# Mutating a minibinder against a Spirochaetales 8-oxo-dGTP diphosphatase

Target, an 8-oxo-dGTP diphosphatase from Spirochaetales (possibly one domain of it): MKDAIQNVAAGIFIKDRQVLIAQRNRTTRNPAFRGLWEFPGGKQEEGETILQCLEREIMEEFAVRCRADKILIESPYAYDFGAINLVGISGELLDENLTLTVHDAYRWVRIEDLPNYAFPPADLPLIEHIKNLR

Starting design, a 76-residue minibinder with three helices: SEEDEEEFAEMLAELKELEAELRAARARKAAGEDTPEVREEIEDLFDEAWALVFEMERLYKEDRPELYERFEEALQ

Computed backbone of the complex, before any changes:
Amino acid sequence: MKDAIQNVAAGIFIKDRQVLIAQRNRTTRNPAFRGLWEFPGGKQEEGETILQCLEREIMEEFAVRCRADKILIESPYAYDFGAINLVGISGELLDENLTLTVHDAYRWVRIEDLPNYAFPPADLPLIEHIKNLR
Amino acid sequence: SEEDEEEFAEMLAELKELEAELRAARARKAAGEDTPEVREEIEDLFDEAWALVFEMERLYKEDRPELYERFEEALQ
């Protein structure tokens, strides 16, 4: 754990009680994650804030601008080989016309329907947080 | 079950191998081989290791906590 902690942004975009989720590419290197759903985002790069990271990742993955608002939750994980911090970030898409570049699909789903989708376990705390939003 | 134990052992061995590869790639970068190719290798190994950690959590943390505890101890 002497190397840098890798922050990973996860975007939470809610509209009319629906949240954006995206389905992982079926050619993803690790078969355990193929076809799983996730909140879109990615790894923070040097020279940017985690909010800027989310805005950059959304442009890269969906070709739309967004405004990242605030951190909702952080989920740190650490072992000798490395550490990550999964950062759930609220935001707003500034365009409705999403173009998939790396995901197989996207959906706007009702928050109460999130349990019907397969997510990586690391996203479960974020899902619980989302279910408790007012 | 014996099948669960065998599968657990295989996944743990794979993770330990990924850890070793990651450590070696990071050592090469620190020694001066800081190229786009080495950076990509580190990123891929890091992602693969975390994917396996999260898969082990999915399979064992709730349903087989004794195996999950062994897994976490082995990584420390």
């Amino acid at each position: 754990m002497k190397d840098a902690i890798q922050n990973v942004a996860a975007g939470i975009f809610i509209k009319d009680r629906q949240v954006l989720i995206a389905q992982r590419n079926r050619t993803t290197r690790n078969p355990a994650f193929r076809g799983l759903w996730e909140f879109p985002g990615g790894k923070q790069e040097e020279g940017e804030t985690i909010l800027q990271c989310l805005e950059r990742e959304i442009m890269e993955e969906f070709a739309v601008r967004c405004r990242a608002d605030k951190i909702l939750i952080e989920s740190p994980y650490a072992y000798d080989f490395g550490a990550i911090n999964l950062v759930g970030i609220s935001g707003e898409l500034l365009d409705e016309n999403l173009t998939l570049t790396v995901h197989d699909a996207y959906r706007w789903v009702r928050i109460e329907d999130l349990p019907n989708y397969a997510f990586p376990p690391a996203d479960l705390p974020l899902i619980e947080h989302i279910k408790n939003l007012r | 079950s014996e099948e669960d134990e065998e599968e657990f052992a295989e996944m743990l061995a794979e993770l330990k191998e990924l850890e070793a590869e990651l450590r070696a790639a990071r050592a090469r970068k620190a020694a001066g081989e800081d190229t786009p190719e080495v950076r990509e290798e580190i990123e891929d190994l890091f992602d693969e290791a975390w994917a396996l950690v999260f898969e082990m959590e999915r399979l064992y943390k709730e349903d087989r906590p004794e195996l999950y505890e062994r897994f976490e101890e082995a990584l420390q």

## The site

On the target, the site combined strand residues such as Gln6, Lys43, Tyr77, Tyr79 and Ile84, loops carrying Arg29, Phe33, Asp80 and Phe81, and a helix bearing Pro121 and Ala122. The binder's helix 2 lay across this surface, with helices 1 and 3 touching its edges.

Nothing was measured in a lab: every structure and outcome was computed. Each trial mutated the best design so far, and the mutations were carried forward only if they improved on it.

## Around the target's Tyr79 and Phe81

Trial 1 put methionine in place of Leu22 and leucine in place of Tyr68. The binder's Leu22 had rested on the target's Phe81, while Tyr68 only grazed its Tyr79. According to the prediction, the variant bound worse than the starting design. It had no reliable pose, so neither mutation could be singled out.

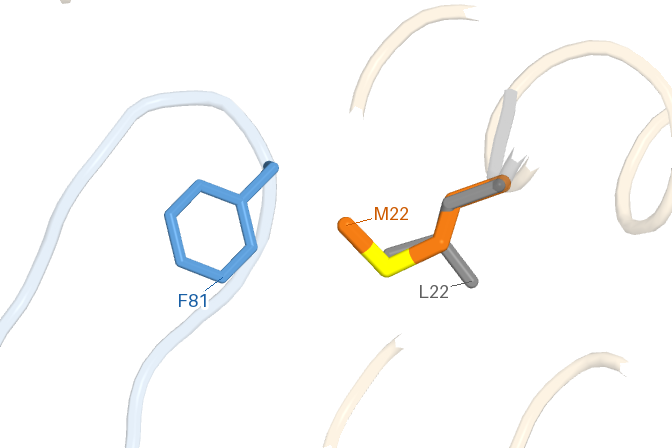
Methionine in place of Leu22 near the target's Phe81, overlaid on the earlier pose, with the old side chain gray, the new one orange and target residues blue. These views use one predicted model apiece and draw its polar contacts as dashes; the text goes by what most predictions agree on, which may be fewer bonds.

Trial 2 put glycine in place of Val53, which sat against the target's Tyr79 and Phe81 from helix 2. Introducing glycine lowered the predicted affinity, and the binder's placement became uncertain. Glycine offers the rings no side chain and tends to loosen helices, and either could have mattered.

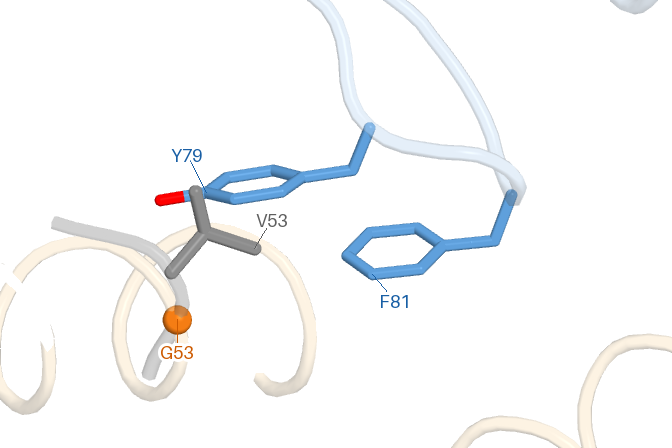
Glycine in place of Val53, with the target's Tyr79 and Phe81.

Trial 3 put arginine in place of Phe54, a helix 2 residue nestled among the target's Tyr77, Ile84 and Ala122. Once this mutation was made, the binder was expected to grip more loosely. No dependable pose emerged. This largely nonpolar patch probably suited a flat ring better than a flexible, charged side chain.

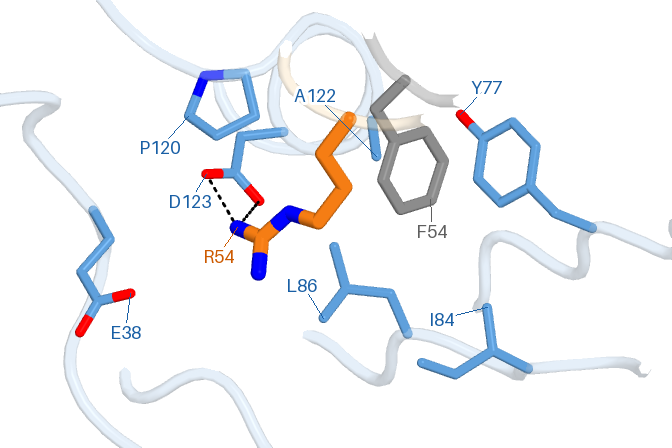
Arginine in place of Phe54, with target residues including Tyr77, Ile84 and Ala122.

Trial 4 put alanine in place of Val53, the binder residue touching the target's Tyr79 and Phe81. The variant was predicted to bind about as well as the starting design. Ala53 still reached both rings, suggesting that a small, helix-friendly side chain was enough here.

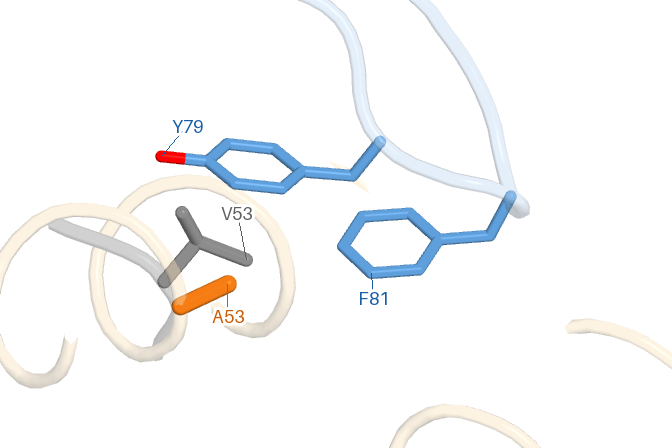
Alanine in place of Val53, with the target's Tyr79 and Phe81.

Trial 5 put tyrosine in place of Ala49, which lay against the target's Phe81 on helix 2. Introducing tyrosine reduced the computed affinity and left the binding mode unresolved. A bulky ring may have taken the space that Phe81 needed.

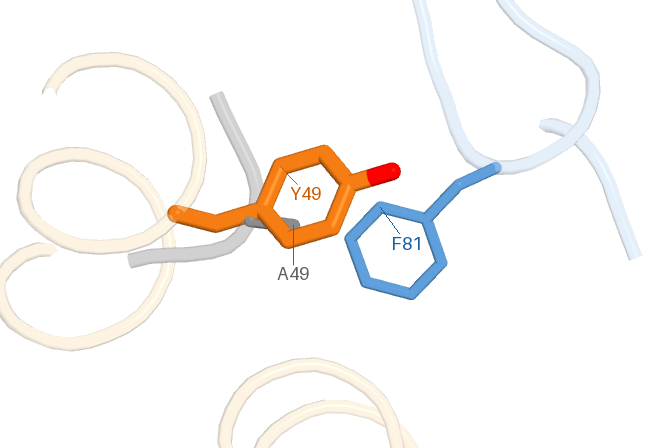
Tyrosine in place of Ala49, with the target's Phe81.

Trial 6 put isoleucine in place of Glu19, a helix 1 residue also touching the target's Phe81. With this mutation, the modelled grip was tighter, and the variant became the best design so far. Ile19 met the same ring, so the likely gain was chemical: a hydrocarbon side chain suits an aromatic face better than a carboxylate that prefers water.

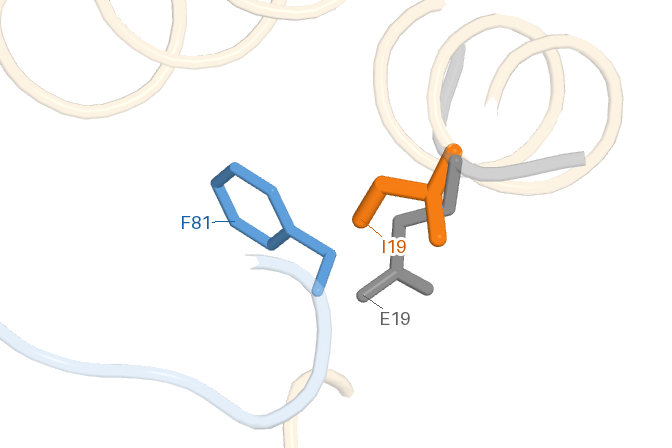
Isoleucine in place of Glu19, with the target's Phe81.

Trial 7 put aspartate in place of Arg23, which brushed the target's Asp80 and Phe81 from helix 1. According to the prediction, binding was about the same. Asp23 made no lasting contact, and the charge reversal was probably tolerated because the position was peripheral.

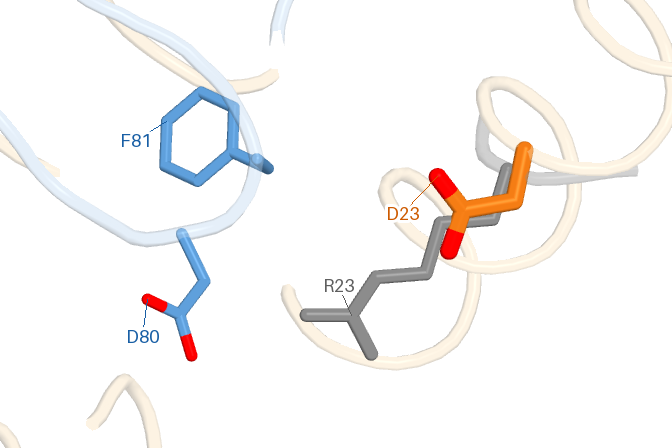
Aspartate in place of Arg23, with the target's Asp80 and Phe81.

## Along helix 2 and its flanks

Trial 8 put tryptophan in place of Phe46 and leucine in place of Glu55, both on helix 2. Phe46 had covered the target's Gln6, Gly82 and Ile84, and Glu55 its Ala32 and Phe33. Introducing the pair greatly raised the predicted affinity, and both were carried forward.

Trp46 lay on the target's Gln6, Lys43 and Ile84, while Leu55 bridged its Phe33 and Pro121. The binder's Glu48 also gained a hydrogen bond to the backbone of the target's Arg29. A broader ring and a nonpolar replacement for a charge plausibly improved the packing, but their shares could not be separated.

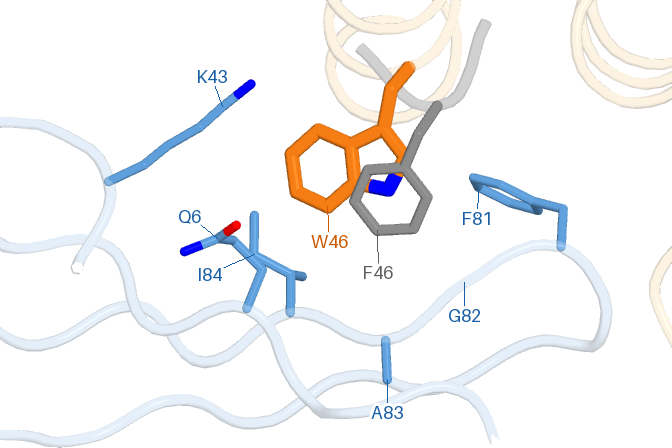
Tryptophan in place of Phe46, with target residues including Gln6, Lys43 and Ile84.

Trial 9 put alanine in place of the binder's Arg26 and valine in place of Ala51. Arg26 had hydrogen-bonded to the backbone of the target's Phe81, and Ala51 touched its Phe33. Once both were made, the expected grip was far looser. Ala26 could not supply that bond. Val51 still met Phe33, but the binder's Glu48 lost its hydrogen bonds to the target's Thr28 and Arg29. Either the missing arginine or crowding by valine could have been responsible.

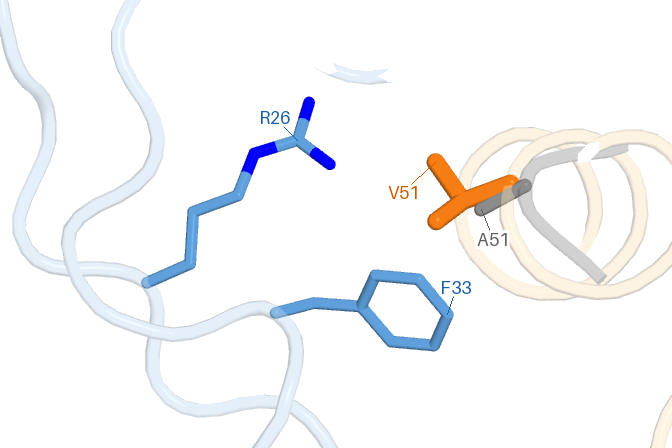
Valine in place of Ala51, with the target's own Arg26 and Phe33.

Trial 10 put methionine in place of Phe54 and tyrosine in place of Leu75. Phe54 had contacted the target's Tyr77, Leu86 and Ala122, and Leu75, on helix 3, its Tyr79. The variant was predicted to bind far worse than the best design so far, and no trustworthy pose was found. Losing the ring at position 54 may have hurt again, though the tyrosine could equally have contributed.

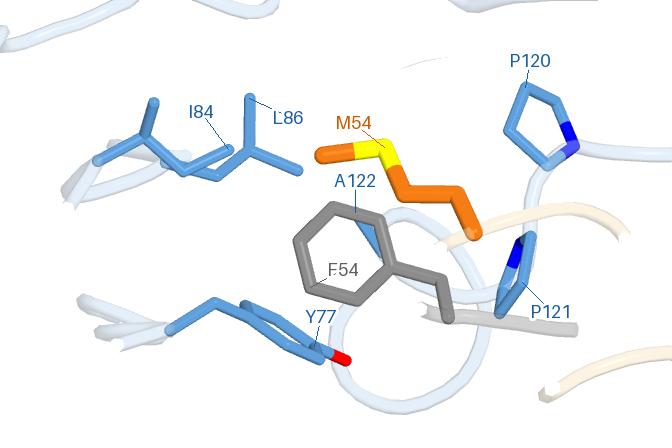
Methionine in place of Phe54, with target residues including Tyr77, Leu86 and Ala122.

Trial 11 put tryptophan in place of Leu52, which skimmed the target's Asn30 and Phe33. Introducing it left the computed affinity about where it was. Trp52 was just as distant from those residues, so its extra surface apparently went unused.

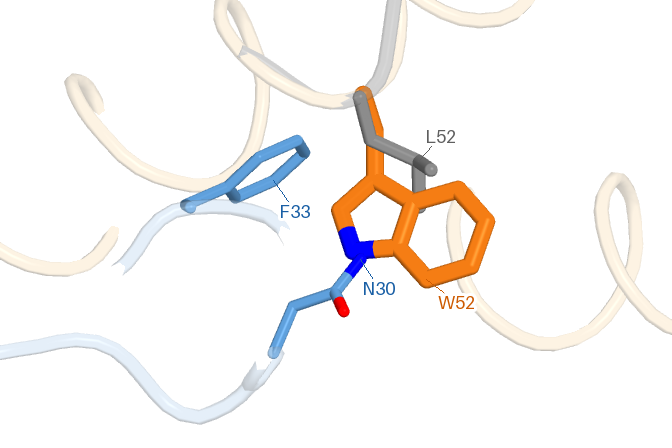
Tryptophan in place of Leu52, with the target's Asn30 and Phe33.

## Helix 3 and the polar contacts

Trial 12 put methionine in place of Phe71, a helix 3 residue leaning on the target's Tyr79. With this mutation the binder was predicted to grip more tightly, and methionine was kept. Met71 itself hardly reached Tyr79. However, the binder's Glu72 and Glu57 gained hydrogen bonds to the target's Tyr79 and Tyr77, respectively, and Phe54 reached its Pro121. The benefit may have been indirect, with a more flexible side chain letting its neighbors settle.

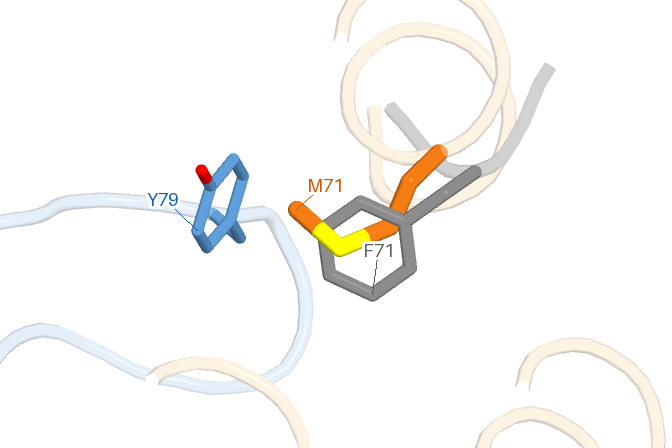
Methionine in place of Phe71, with the target's Tyr79.

Trial 13 put arginine in place of Gln76, the binder's terminal residue, which was in faint contact with the target's Asp80. According to the prediction, binding was essentially unchanged. Arg76 formed no salt bridge with Asp80, perhaps because the chain end was too mobile.

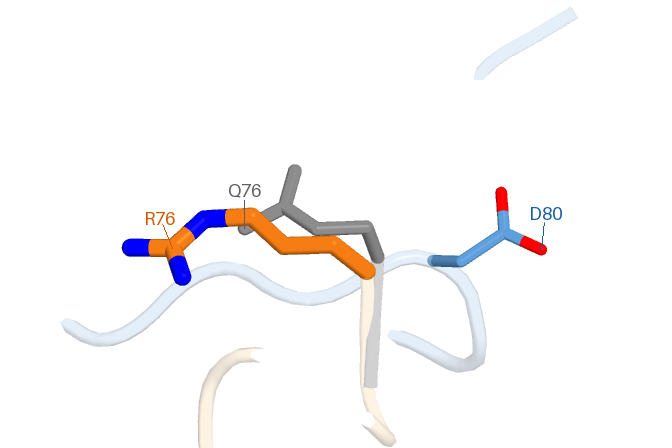
Arginine in place of Gln76, with the target's Asp80.

Trial 14 put glycine in place of Leu55 and aspartate in place of Glu57. Leu55 had spanned the target's Phe33 and Pro121, and Glu57 had hydrogen-bonded to its Tyr77. Introducing the two sharply lowered the predicted affinity. Gly55 scarcely touched Phe33, and the shorter Asp57 met Pro121 instead of Tyr77. The binder's Glu48 again lost its hydrogen bonds to the target's Thr28 and Arg29. Lost packing, lost bonds and a less stable helix were all plausible causes.

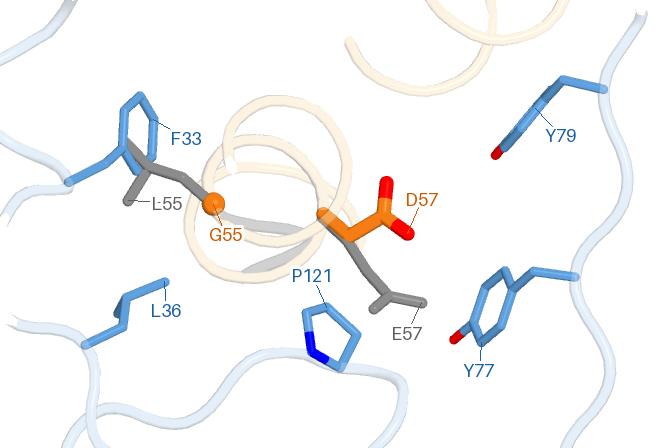
Aspartate in place of Glu57 and glycine in place of Leu55, with the old binder overlaid on the new pose near the target's Phe33, Tyr77 and Pro121.

Trial 15 put serine in place of Asp47 and alanine in place of Glu72. Asp47 had formed a salt bridge with the target's Lys43, and Glu72 a hydrogen bond with its Tyr79. Once these were made, the modelled grip was looser. Both shorter side chains fell almost out of reach of their partners, suggesting that at least one of these polar links was useful.

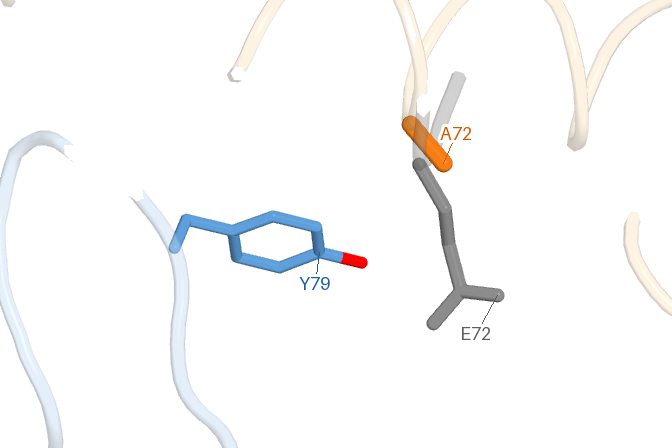
Alanine in place of Glu72, with the target's Tyr79.

## The middle of helix 2 and the binder's C-terminus

Trial 16 put leucine in place of Trp50, whose ring system lay across the target's Tyr77, Tyr79 and the stretch from Phe81 to Ile84. The variant was predicted to bind far worse. Leu50 reached only the tyrosines, the binder shifted, and its Asp47 lost the salt bridge to the target's Lys43. The broad indole had probably anchored the whole pose.

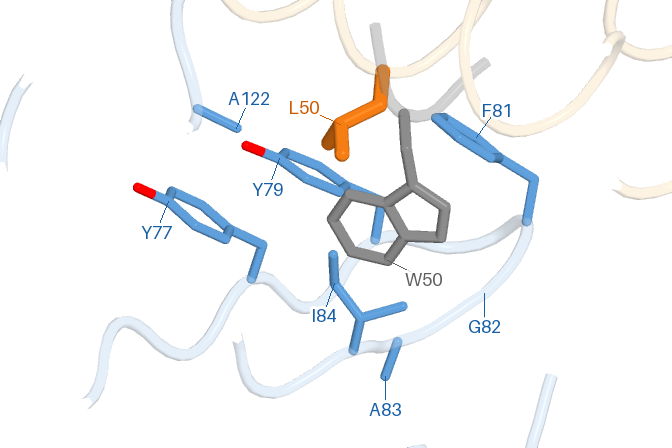
Leucine in place of Trp50, with target residues including Tyr77, Tyr79, Phe81 and Ile84.

Trial 17 put arginine in place of Ala51, next to the target's Phe33. Introducing arginine cut the computed affinity steeply. Arg51 still touched Phe33, but the binder's Glu48 lost its hydrogen bonds to the target's Thr28 and Arg29, as it had in the variant containing Val51. Larger side chains here probably crowded that loop, and the target's nearby arginines may also have repelled the new charge.

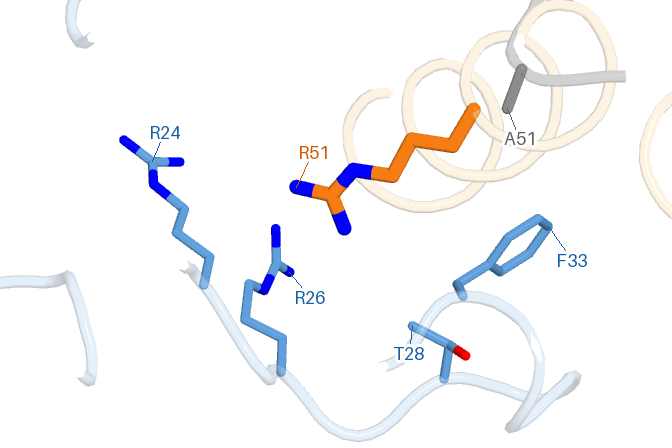
Arginine in place of Ala51, with the target's Arg24, Arg26, Thr28 and Phe33.

Trial 18 put tyrosine in place of Leu75 and lysine in place of Gln76. Leu75 had rested on the target's Tyr79 and shared a backbone hydrogen bond with its Asp80, which Gln76 only brushed. With both mutations, the expected grip was much looser. Tyr75 kept those contacts and also pressed on the target's Asp80 and Phe81, Lys76 stayed marginal, and the binder's Phe54 lost the target's Pro121. These contacts did not explain so large a drop. Tyrosine was the likelier cause, since arginine had been tolerated at position 76, but it was never tested alone.

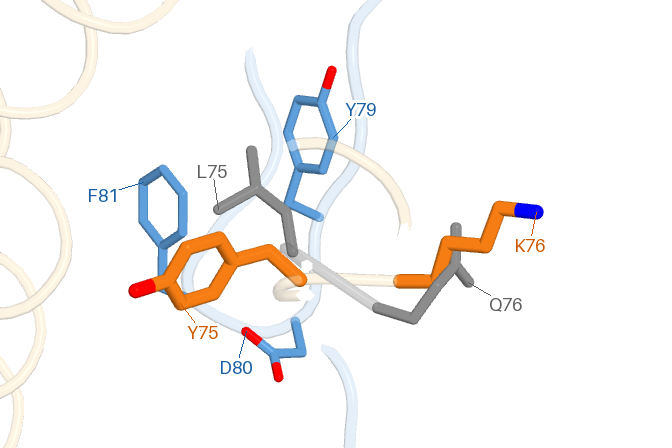
Tyrosine in place of Leu75 and lysine in place of Gln76, with the target's Tyr79, Asp80 and Phe81.

Trial 19 put isoleucine in place of both Leu52 and Val53. Leu52 had grazed the target's Phe33, and Val53 by then rested only on its Phe81. According to the prediction, the variant bound about as well as the best design so far. Ile52 stayed at the margin, while Ile53 also reached the target's Tyr79. Both positions seemed to tolerate modest nonpolar swaps.

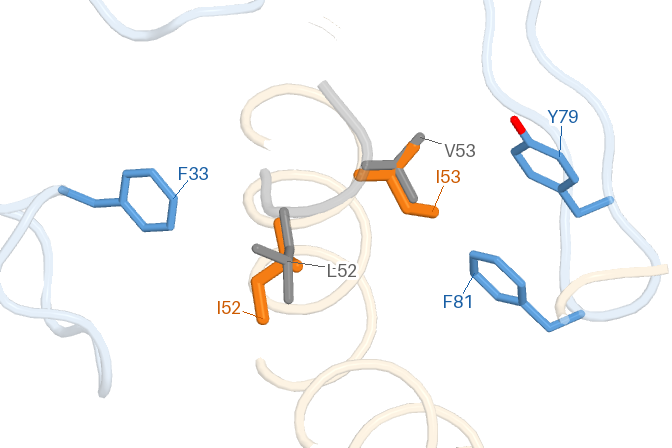
Isoleucine in place of Val53 and Leu52, with the target's Phe33, Tyr79 and Phe81.

## The final design

The best design overall came from trial 12. It carried isoleucine in place of Glu19, tryptophan in place of Phe46, leucine in place of Glu55 and methionine in place of Phe71. It had a confidently modelled interface and was predicted to bind far better than the starting design.

Final sequence: SEEDEEEFAEMLAELKELIAELRAARARKAAGEDTPEVREEIEDLWDEAWALVFLMERLYKEDRPELYERMEEALQ

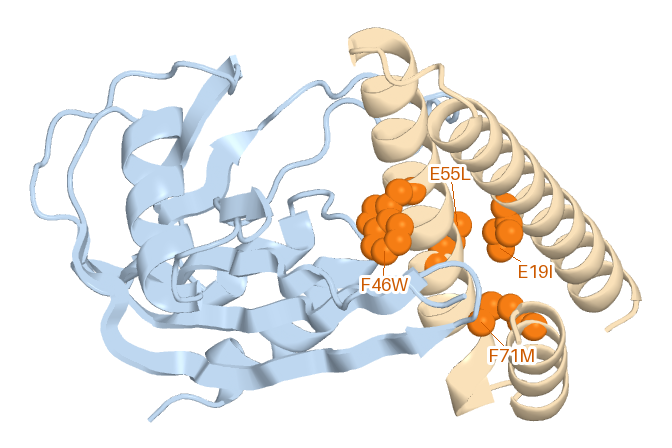
The final complex, with the target pale blue, the binder pale orange and the side chains that differed from the start as orange spheres.

## What the target wants from a binder

The predictions favored large aromatic side chains along helix 2. The binder's Trp50 covered the target from Tyr77 to Ile84, and Phe54 sat among its Tyr77, Leu86 and Ala122. Trp46, on the target's Gln6 and Ile84, and Leu55, between its Phe33 and Pro121, were favored as a pair.

Around the target's Tyr79 and Phe81, the predictions preferred isoleucine to glutamate at binder position 19 and methionine to phenylalanine at 71. Position 53 accepted alanine, valine or isoleucine. Alanine was the best residue tried at 49 and 51, where room appeared limited.

Polar links ringed this core: binder Arg26 to the backbone of target Phe81, Asp47 to target Lys43, Glu48 to target Thr28 and Arg29, and Glu57 and Glu72 to the target's tyrosines. The predictions favored keeping them, although none was tested in isolation. Binder positions 23, 52 and 76 seemed to offer some freedom.

The changes to avoid, by these predictions, were losing the ring at binder position 50 or 54, adding bulk at 49 or 51, placing glycine on the contact face of helix 2 and, less certainly, putting tyrosine at 75.